# A minibinder on the helices of a KfrA domain protein

The surface our binder covers is mostly helical: a hydrophobic strip, with acidic side chains toward one end and arginines toward the other. It belongs to a KfrA N-terminal DNA-binding domain-containing protein from Candidatus Competibacteraceae. Every structure and binding effect here is a computed prediction, and none is an experimental measurement.

Here is the target, which may be one domain of the protein: MATHRSHDTGLAPDVAFQLALGVLEASEDLVAHRRPITPHALARQLRARPSGVRPTVPQIQDALAQVQRWRDQLLTRDLLRHRRQLVALCAHIEAEQQRLSEDWVYLTRMLRETDALLHHSLTTPSGPEPLAARATTGDPSALQ

And here is the 74-residue binder we start from: SAEFIRRQFYAVFRLLASSGDEEYLQAAKSIEARFERAVEESEEDGDDDDDEEELRALLRDLFRLFFDYLNEDP

This is the structural model for those sequences.
Amino acid sequence: MATHRSHDTGLAPDVAFQLALGVLEASEDLVAHRRPITPHALARQLRARPSGVRPTVPQIQDALAQVQRWRDQLLTRDLLRHRRQLVALCAHIEAEQQRLSEDWVYLTRMLRETDALLHHSLTTPSGPEPLAARATTGDPSALQ
Amino acid sequence: SAEFIRRQFYAVFRLLASSGDEEYLQAAKSIEARFERAVEESEEDGDDDDDEEELRALLRDLFRLFFDYLNEDP
């Protein structure tokens, strides 16, 4: 549990940590009752707890700052995870767009080749055309 | 007081749960199951120092999990 040096609170790290836990719990209670989170309100809440702790205003302010640092770290990690998820989704969508584009090129070529065969069939003089239909090798590109 | 420790436990639990990390949430739920069993046992025996120390140890385990999450490389 190596931590930052406690520099102006006068509290041992173990005690400062316990105060931060108390402030975290008390702040949630204040929010649940639609009360502002202020050092004065927190001091009142902490006095009401069974522990009977009576921290100074600077000690409460430092504890509240620590709670906010925990919340900021959580938000940062959540945003980084969300960013990774969005990047992966965008990459997937780009891959699908590329595949659809390739399918479109293939289908439009097939359509063009079909139209050419249809044009030839409609403009060829009347009469049986079994060799024209069977003379193709079965390779559609060969009919171009 | 088991009830006060329980309120602190769930304050930390909700903080970790808000992270959205499924693996850490499952680990936190495992600790919660042990914590609730210890609370039930404490209610049967009354609040003695040994029961409260067990609850505090589980609270520390939960916060260690939280600390590990915060320090994990993203």

The binder's first and third helices lie against the target's Phe17, Leu21, Leu24, Trp70 and Leu74. Its first helix also faces the target's Glu25, Glu28 and Asp29, while its loop and tail reach the target's Arg77 and Arg81. Mutations are always in the binder. Each mutant is made from, and compared with, the best design so far, which we call the reference.

## Phe63→Met and Glu72→Ser

After Phe63→Met and Glu72→Ser, the binder is predicted to bind tighter. Met63, in the third helix, keeps the phenylalanine's contact with the target's Phe17 and Leu21 but leaves Trp70. In the tail, Ser72 trades a salt bridge to the target's Arg77 for a hydrogen bond, and the binder's Leu70 gains a backbone hydrogen bond to that arginine. Either mutation could be responsible, and we carry both forward.

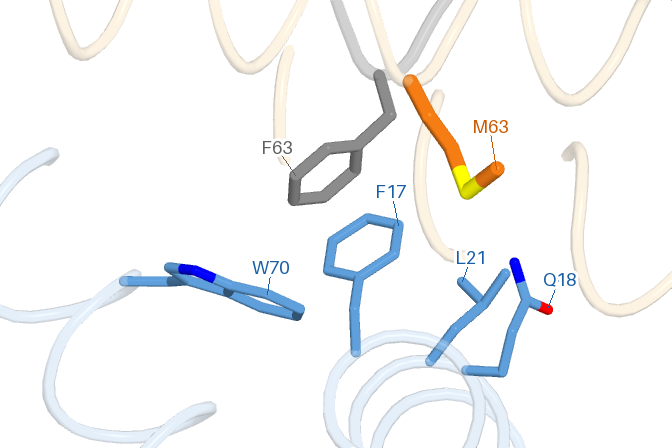
Phe63→Met beside the target's Phe17, Gln18, Leu21 and Trp70, with the old side chain gray, the new one orange and target residues blue. Throughout, dashed lines are the polar contacts of just the one model drawn; only those that persist from model to model count as bonds in the text.

## Phe4→Met and Leu70→Phe

In the Phe4→Met, Leu70→Phe mutant, the predicted hold on the target is far weaker. In the reference, Phe4 rests on the target's Arg49, and Leu70 on its Gln73 and Leu74. A rigid ring may crowd the leucine's site, but the mutant cannot be placed reliably, so we have no new contacts to inspect.

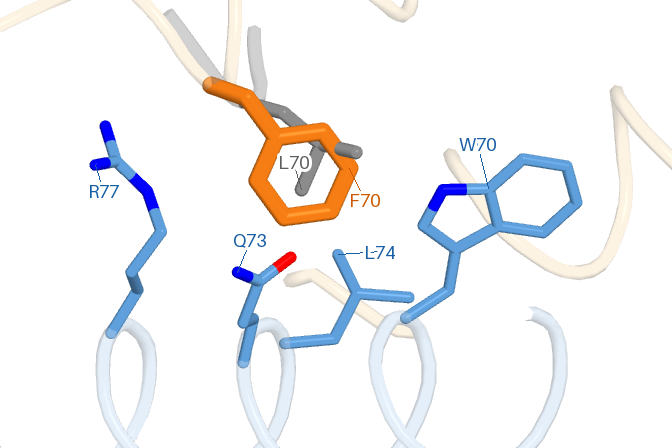
Leu70→Phe with the target's Trp70, Gln73, Leu74 and Arg77.

## Phe4→Met and Gln8→Glu

The computed binding call for Phe4→Met with Gln8→Glu is essentially no change. Met4 still lies against the target's Arg49. Glu8 keeps the target's Leu21, leaves Glu25 and forms a salt bridge with Arg49. Methionine is tolerated in this pairing, which turns suspicion for the previous loss toward Phe70. The reference stays.

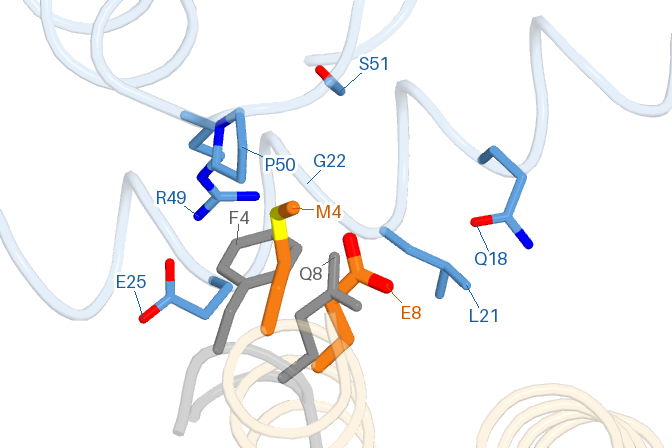
Gln8→Glu and Phe4→Met near the target's Leu21, Glu25, Arg49 and Pro50.

## Pro74→Glu

Where Pro74→Glu is made, predicted affinity falls sharply. The terminal proline sits against the target's Arg77 and Leu80, with a backbone hydrogen bond to Arg84. Glutamate only grazes them, and the binder's Leu70 loses its bond to Arg77. You might expect an acid to suit these arginines, but the proline's compact, rigid ring apparently matters more.

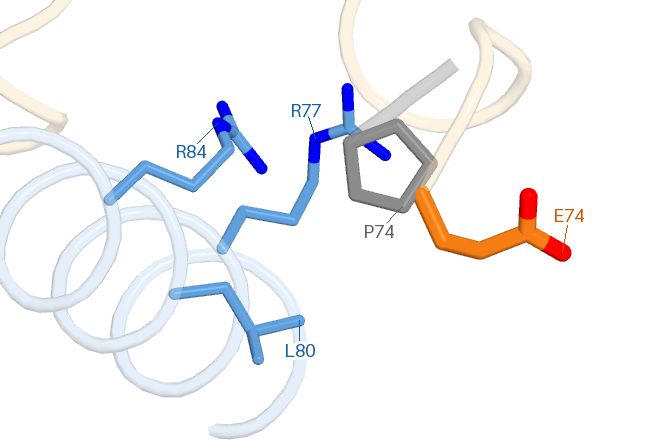
Pro74→Glu beside the target's Arg77, Leu80 and Arg84.

## Leu70→Met and Pro74→Arg

What Leu70→Met and Pro74→Arg produce is much weaker predicted binding. Both original residues help seat the binder's end around the target's Arg77, and the mutant finds no dependable placement. Adding positive charge among arginines is a plausible problem, though we cannot separate it from losing the proline or the leucine.

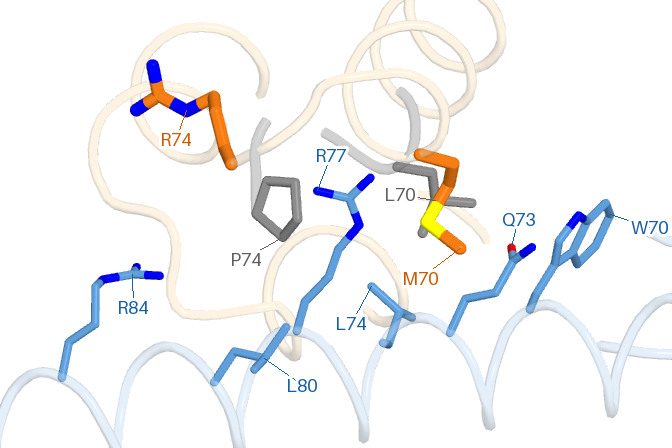
Leu70→Met and Pro74→Arg along the target's Gln73, Leu74, Arg77, Leu80 and Arg84.

## Arg7→Trp and Asp73→Ala

After Arg7→Trp and Asp73→Ala, the binder is expected to bind far more loosely. Trp7, in the first helix, spreads over the target's Leu21, Gly22, Glu25 and Arg49, but gives up the arginine's salt bridge to Glu25. The binder's Ala11 and Phe66 also lose hydrophobic contacts. Position 73 hardly meets the target in either form, so the tryptophan is the likelier cause.

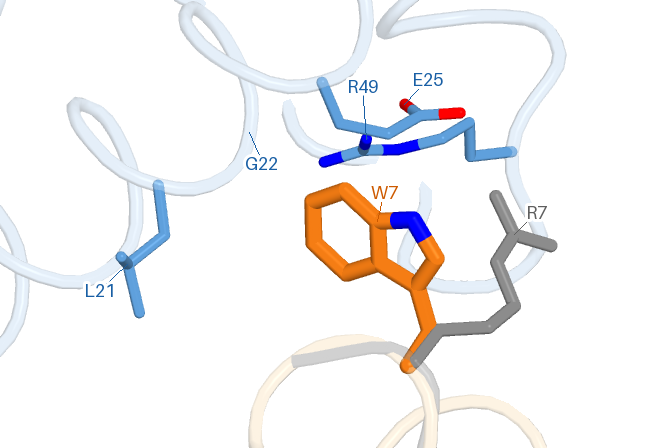
Arg7→Trp near the target's Leu21, Gly22, Glu25 and Arg49, with the old binder laid onto the new pose.

## Asp21→Lys and Asp73→Tyr

In the Asp21→Lys, Asp73→Tyr mutant, the modelled hold is much weaker. The loop's Asp21 only brushes the target's Arg81, as the tail's Asp73 does Arg77, yet the mutant has no trustworthy pose. Those faint contacts explain little. Perhaps removing acids and adding a lysine makes the binder a poorer match for this positive region.

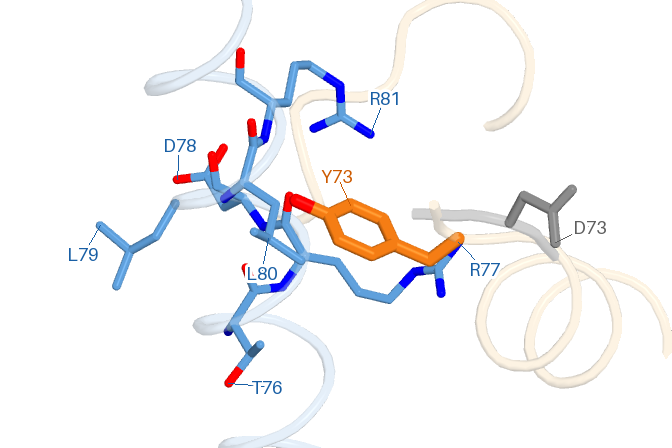
Asp73→Tyr near the target's Arg77, Leu80 and Arg81, with the mutant laid onto the earlier design's pose.

## Val12→Leu

The binding call for Val12→Leu is a predicted gain. Both side chains, in the first helix, make only glancing contact with the target's Leu21 and Leu24. Elsewhere, the binder's Leu59 settles against the target's Leu21, while its Leu70 leaves the target's Leu74. The benefit may be indirect, with the larger side chain adjusting how the helices sit. This mutant becomes the reference.

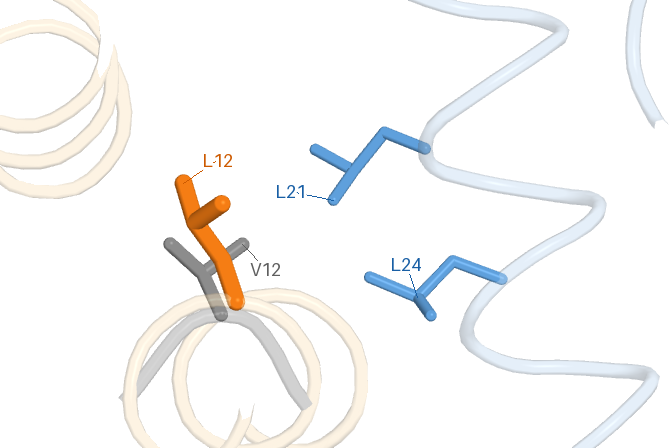
Val12→Leu near the target's Leu21 and Leu24.

## Leu59→Ala and Ser72→Asn

Where Leu59→Ala and Ser72→Asn are made, predicted affinity drops. Asn72 reproduces the serine's hydrogen bonding to the target's Arg77. Ala59, however, no longer reaches the target's Leu21, and the binder's Gln8 loses it too. Uncovering that leucine is the more plausible explanation, though neither mutation is tested alone.

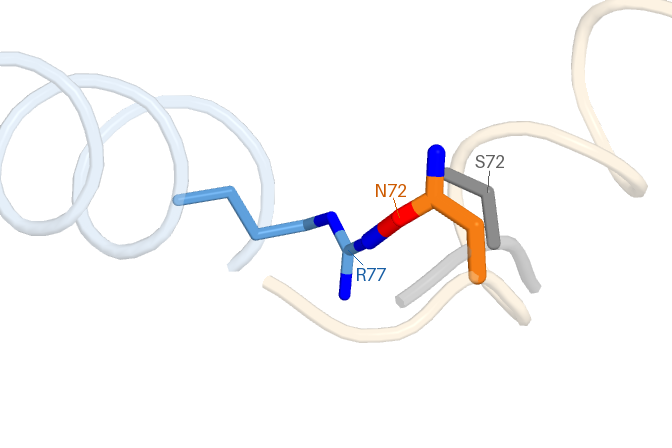
Ser72→Asn beside the target's Arg77.

## Gln8→Ser

What Gln8→Ser produces is weaker computed binding. Serine still touches the target's Leu21, but the binder's Leu59 comes away from it. A longer side chain, like glutamine or the glutamate we saw earlier, may better support the packing around this leucine.

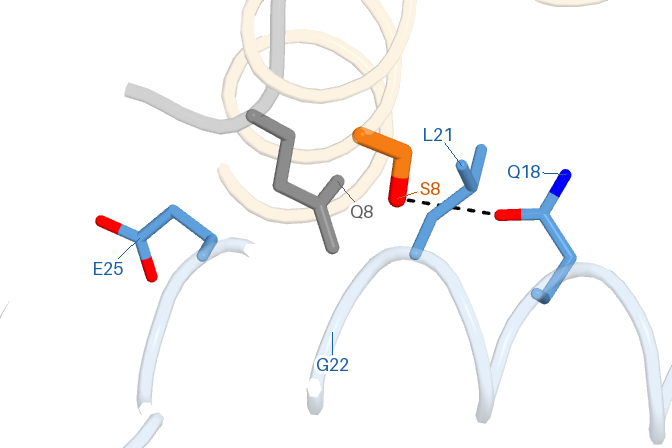
Gln8→Ser among the target's Gln18, Leu21, Gly22 and Glu25.

## Leu12→Val and Arg14→Lys

After Leu12→Val and Arg14→Lys, the binder is predicted to bind much more loosely. The restored valine touches the target's Leu21, but the binder's Leu59 lets go of it. Lys14 keeps the salt bridge to the target's Glu28. We are undoing an earlier gain, which probably explains part of the loss; the contacts do not show what lysine might cost.

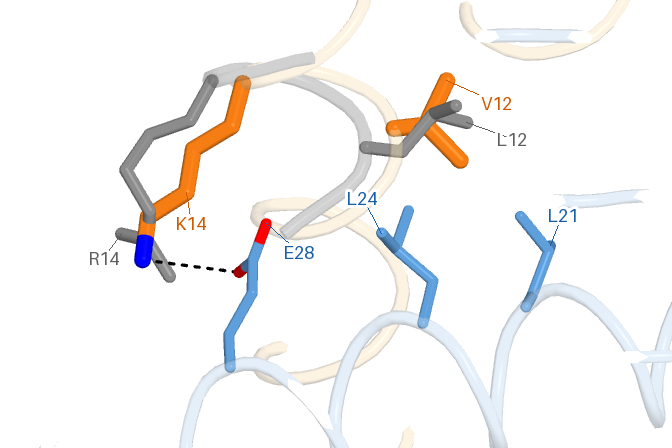
Leu12→Val and Arg14→Lys with the target's Leu21, Leu24 and Glu28.

## Leu12→Phe

In the Leu12→Phe mutant, the predicted hold is about the same. The ring reaches the target's Phe17, Leu21 and Trp70, well beyond the leucine's light touch. But the binder's Leu70 and Pro74 lose contacts with the target's Arg77, and the loop shifts its hydrogen bonding from the target's Arg81 to Asp78. Gains and losses may cancel, and we keep leucine.

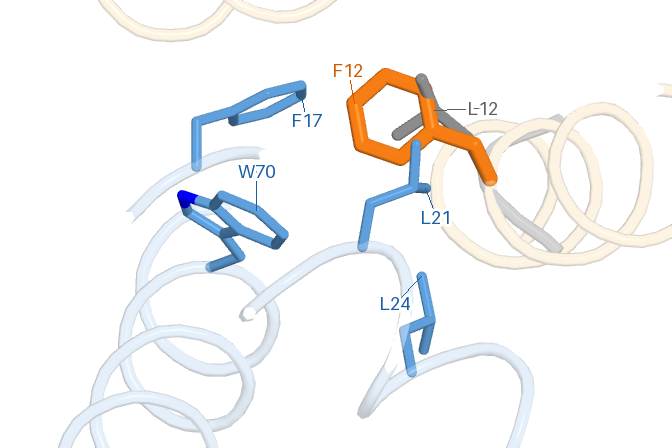
Leu12→Phe among the target's Phe17, Leu21, Leu24 and Trp70.

## Ala11→Asp and Ser19→Arg

The computed call for Ala11→Asp with Ser19→Arg is a large loss. Ala11 fits against the target's Leu24 and Glu25; aspartate puts a negative charge beside that glutamate, and neighboring binder residues lose their packing. In the loop, Arg19 trades a backbone bond to the target's Arg81 for contact with Leu74 and a salt bridge to Asp78. Repulsion at position 11 is a reasonable suspect, though it is not isolated.

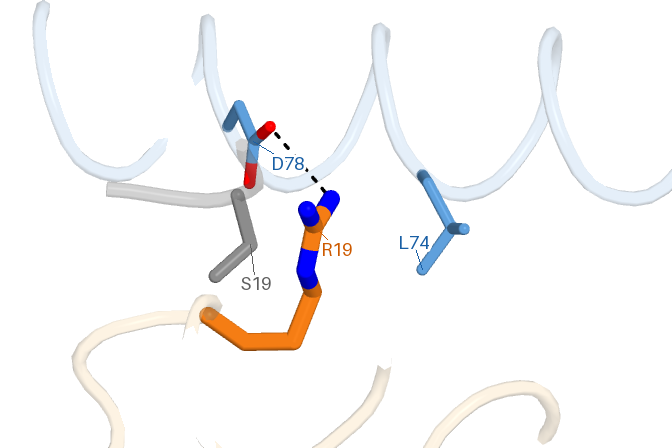
Ser19→Arg beside the target's Leu74 and Asp78.

## Gly20→Asp

Where Gly20→Asp is made, predicted affinity is roughly preserved. The loop glycine scarcely meets the target. Aspartate makes a backbone hydrogen bond to the target's Asp78, but also brings like charges together. The binder's Asp21 gains a salt bridge to the target's Arg81, while its Ser19 and Leu70 lose backbone bonds. The exchange looks even, and the reference stands.

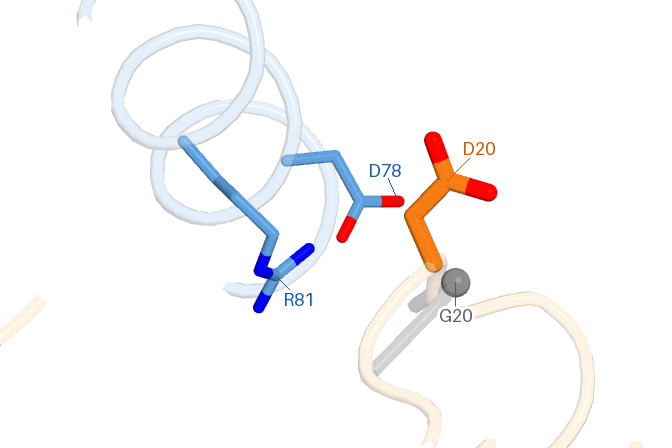
Gly20→Asp near the target's Asp78 and Arg81.

## Leu59→Val and Tyr69→Arg

What Leu59→Val and Tyr69→Arg produce is far weaker modelled binding. The shorter Val59 hardly reaches the target's Leu21. Tyr69, in the third helix, lies against the target's Leu74 and Arg77; arginine abandons Leu74 and brings positive charge close to Arg77 and Arg81. The tail's contacts with Arg77 thin out too. Both mutations could plausibly contribute.

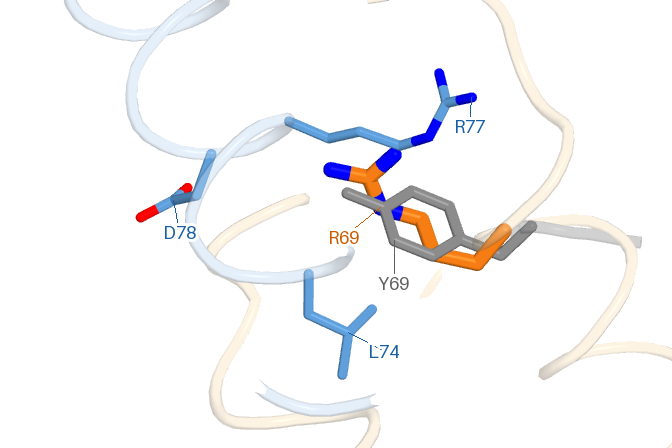
Tyr69→Arg beside the target's Leu74, Arg77 and Asp78.

## Arg7→Phe

After Arg7→Phe, the binder is expected to bind far more loosely. The ring still leans on the target's Glu25 but cannot form the salt bridge, and the binder's Leu59 leaves the target's Leu21. With a single mutation, we can pin the loss on position 7. Pairing with the acid seems to outweigh the arginine's awkward proximity to the target's Arg49.

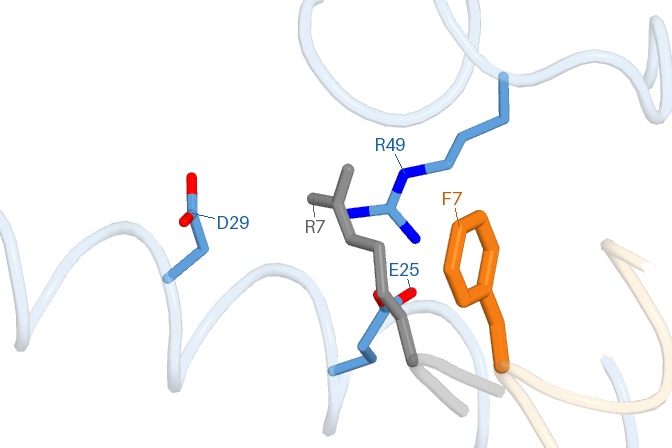
Arg7→Phe near the target's Glu25, Asp29 and Arg49.

## Arg14→Leu and Asp73→Met

In the Arg14→Leu, Asp73→Met mutant, the predicted hold is much weaker. Leu14 loses the salt bridge to the target's Glu28 and finds no lasting contact instead. Met73 gains a backbone hydrogen bond to the target's Arg77. The missing bridge is a natural explanation, but every mutant lacking Asp73 has also fared badly, so we cannot assign the blame.

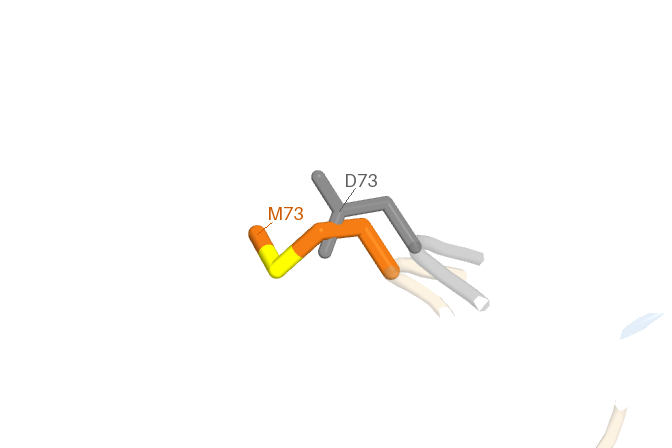
Asp73→Met, with no target residue close enough to be drawn.

## Gly20→Asp and Phe67→Gln

The binding call for Gly20→Asp with Phe67→Gln is a predicted gain. Asp20, still near the target's Asp78, now forms a salt bridge to Arg81, as does the binder's Asp21. The binder's Ser19 switches its hydrogen bonding from Arg81 to Asp78. In the third helix, Gln67 touches the target's Phe17, just as phenylalanine does.

Since Gly20→Asp alone makes little difference, Gln67 appears to tip the balance, at least with Asp20 present. Its own contact does not tell us why. We carry both forward.

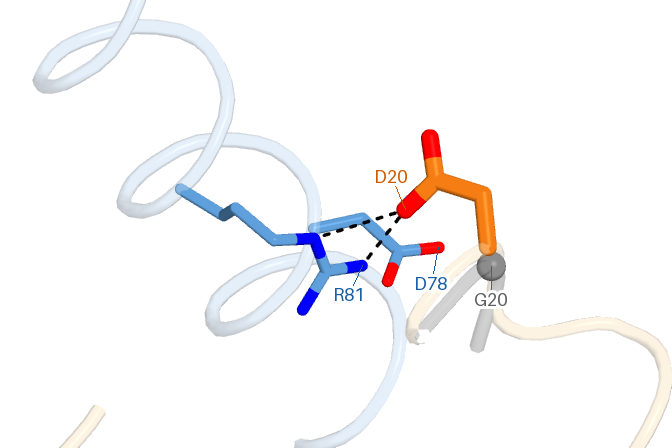
Gly20→Asp beside the target's Asp78 and Arg81.

## Arg7→His

Where Arg7→His is made, predicted affinity declines. Histidine stays against the target's Glu25 but loses the arginine's salt bridges to Glu25 and Asp29, and the binder's Leu59 again leaves the target's Leu21. Shorter and mostly uncharged, histidine probably shares the difficulty of the other rings here. We keep arginine.

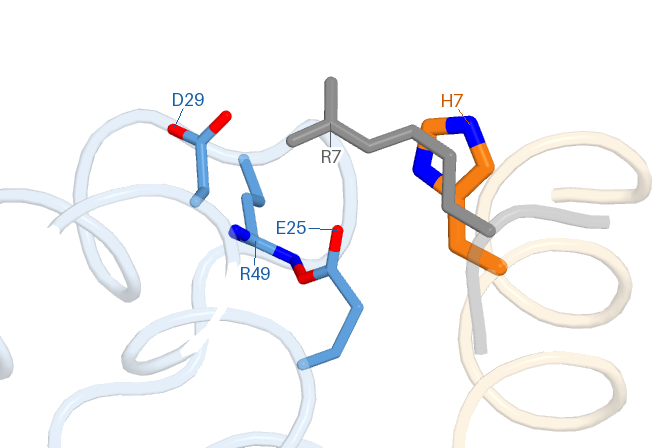
Arg7→His near the target's Glu25, Asp29 and Arg49.

## The final design and what this target favors

The best design carries Val12→Leu, Gly20→Asp, Phe63→Met, Phe67→Gln and Glu72→Ser. It is predicted to bind far better than the start, with a confidently modelled interface.

Its sequence is: SAEFIRRQFYALFRLLASSDDEEYLQAAKSIEARFERAVEESEEDGDDDDDEEELRALLRDLMRLFQDYLNSDP

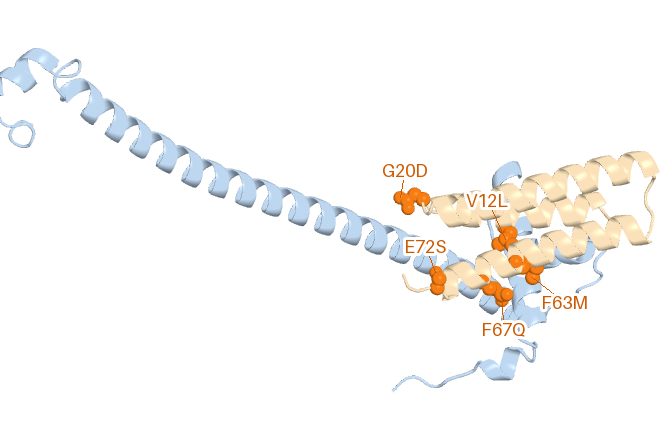
The final complex, with the target pale blue, the binder pale orange and side chains that differ from the start as orange spheres.

Over the hydrophobic strip, the predictions favor the binder's Leu15, Met63, Phe66 and Leu70, with Leu59 and a long side chain at position 8 covering the target's Leu21. Position 12 does better with leucine than valine, and gains nothing further from phenylalanine. Polar Gln67 suits the design when paired with Asp20.

At the acidic end, they favor the binder's Arg7 facing the target's Glu25 and Asp29, and probably Arg14 facing Glu28, with a small, uncharged Ala11 between. At the basic end, they favor the binder's Asp20 and Asp21 beside the target's Arg81, and Tyr69, Ser72 and Pro74 along Arg77.

They argue against rings at position 7, serine at position 8 and replacing the terminal proline. Less certainly, since these mutations come in pairs, they discourage shortening Leu59, replacing Leu70 or Asp73, and bringing like charges against the target's Glu25 or its Arg77 and Arg81.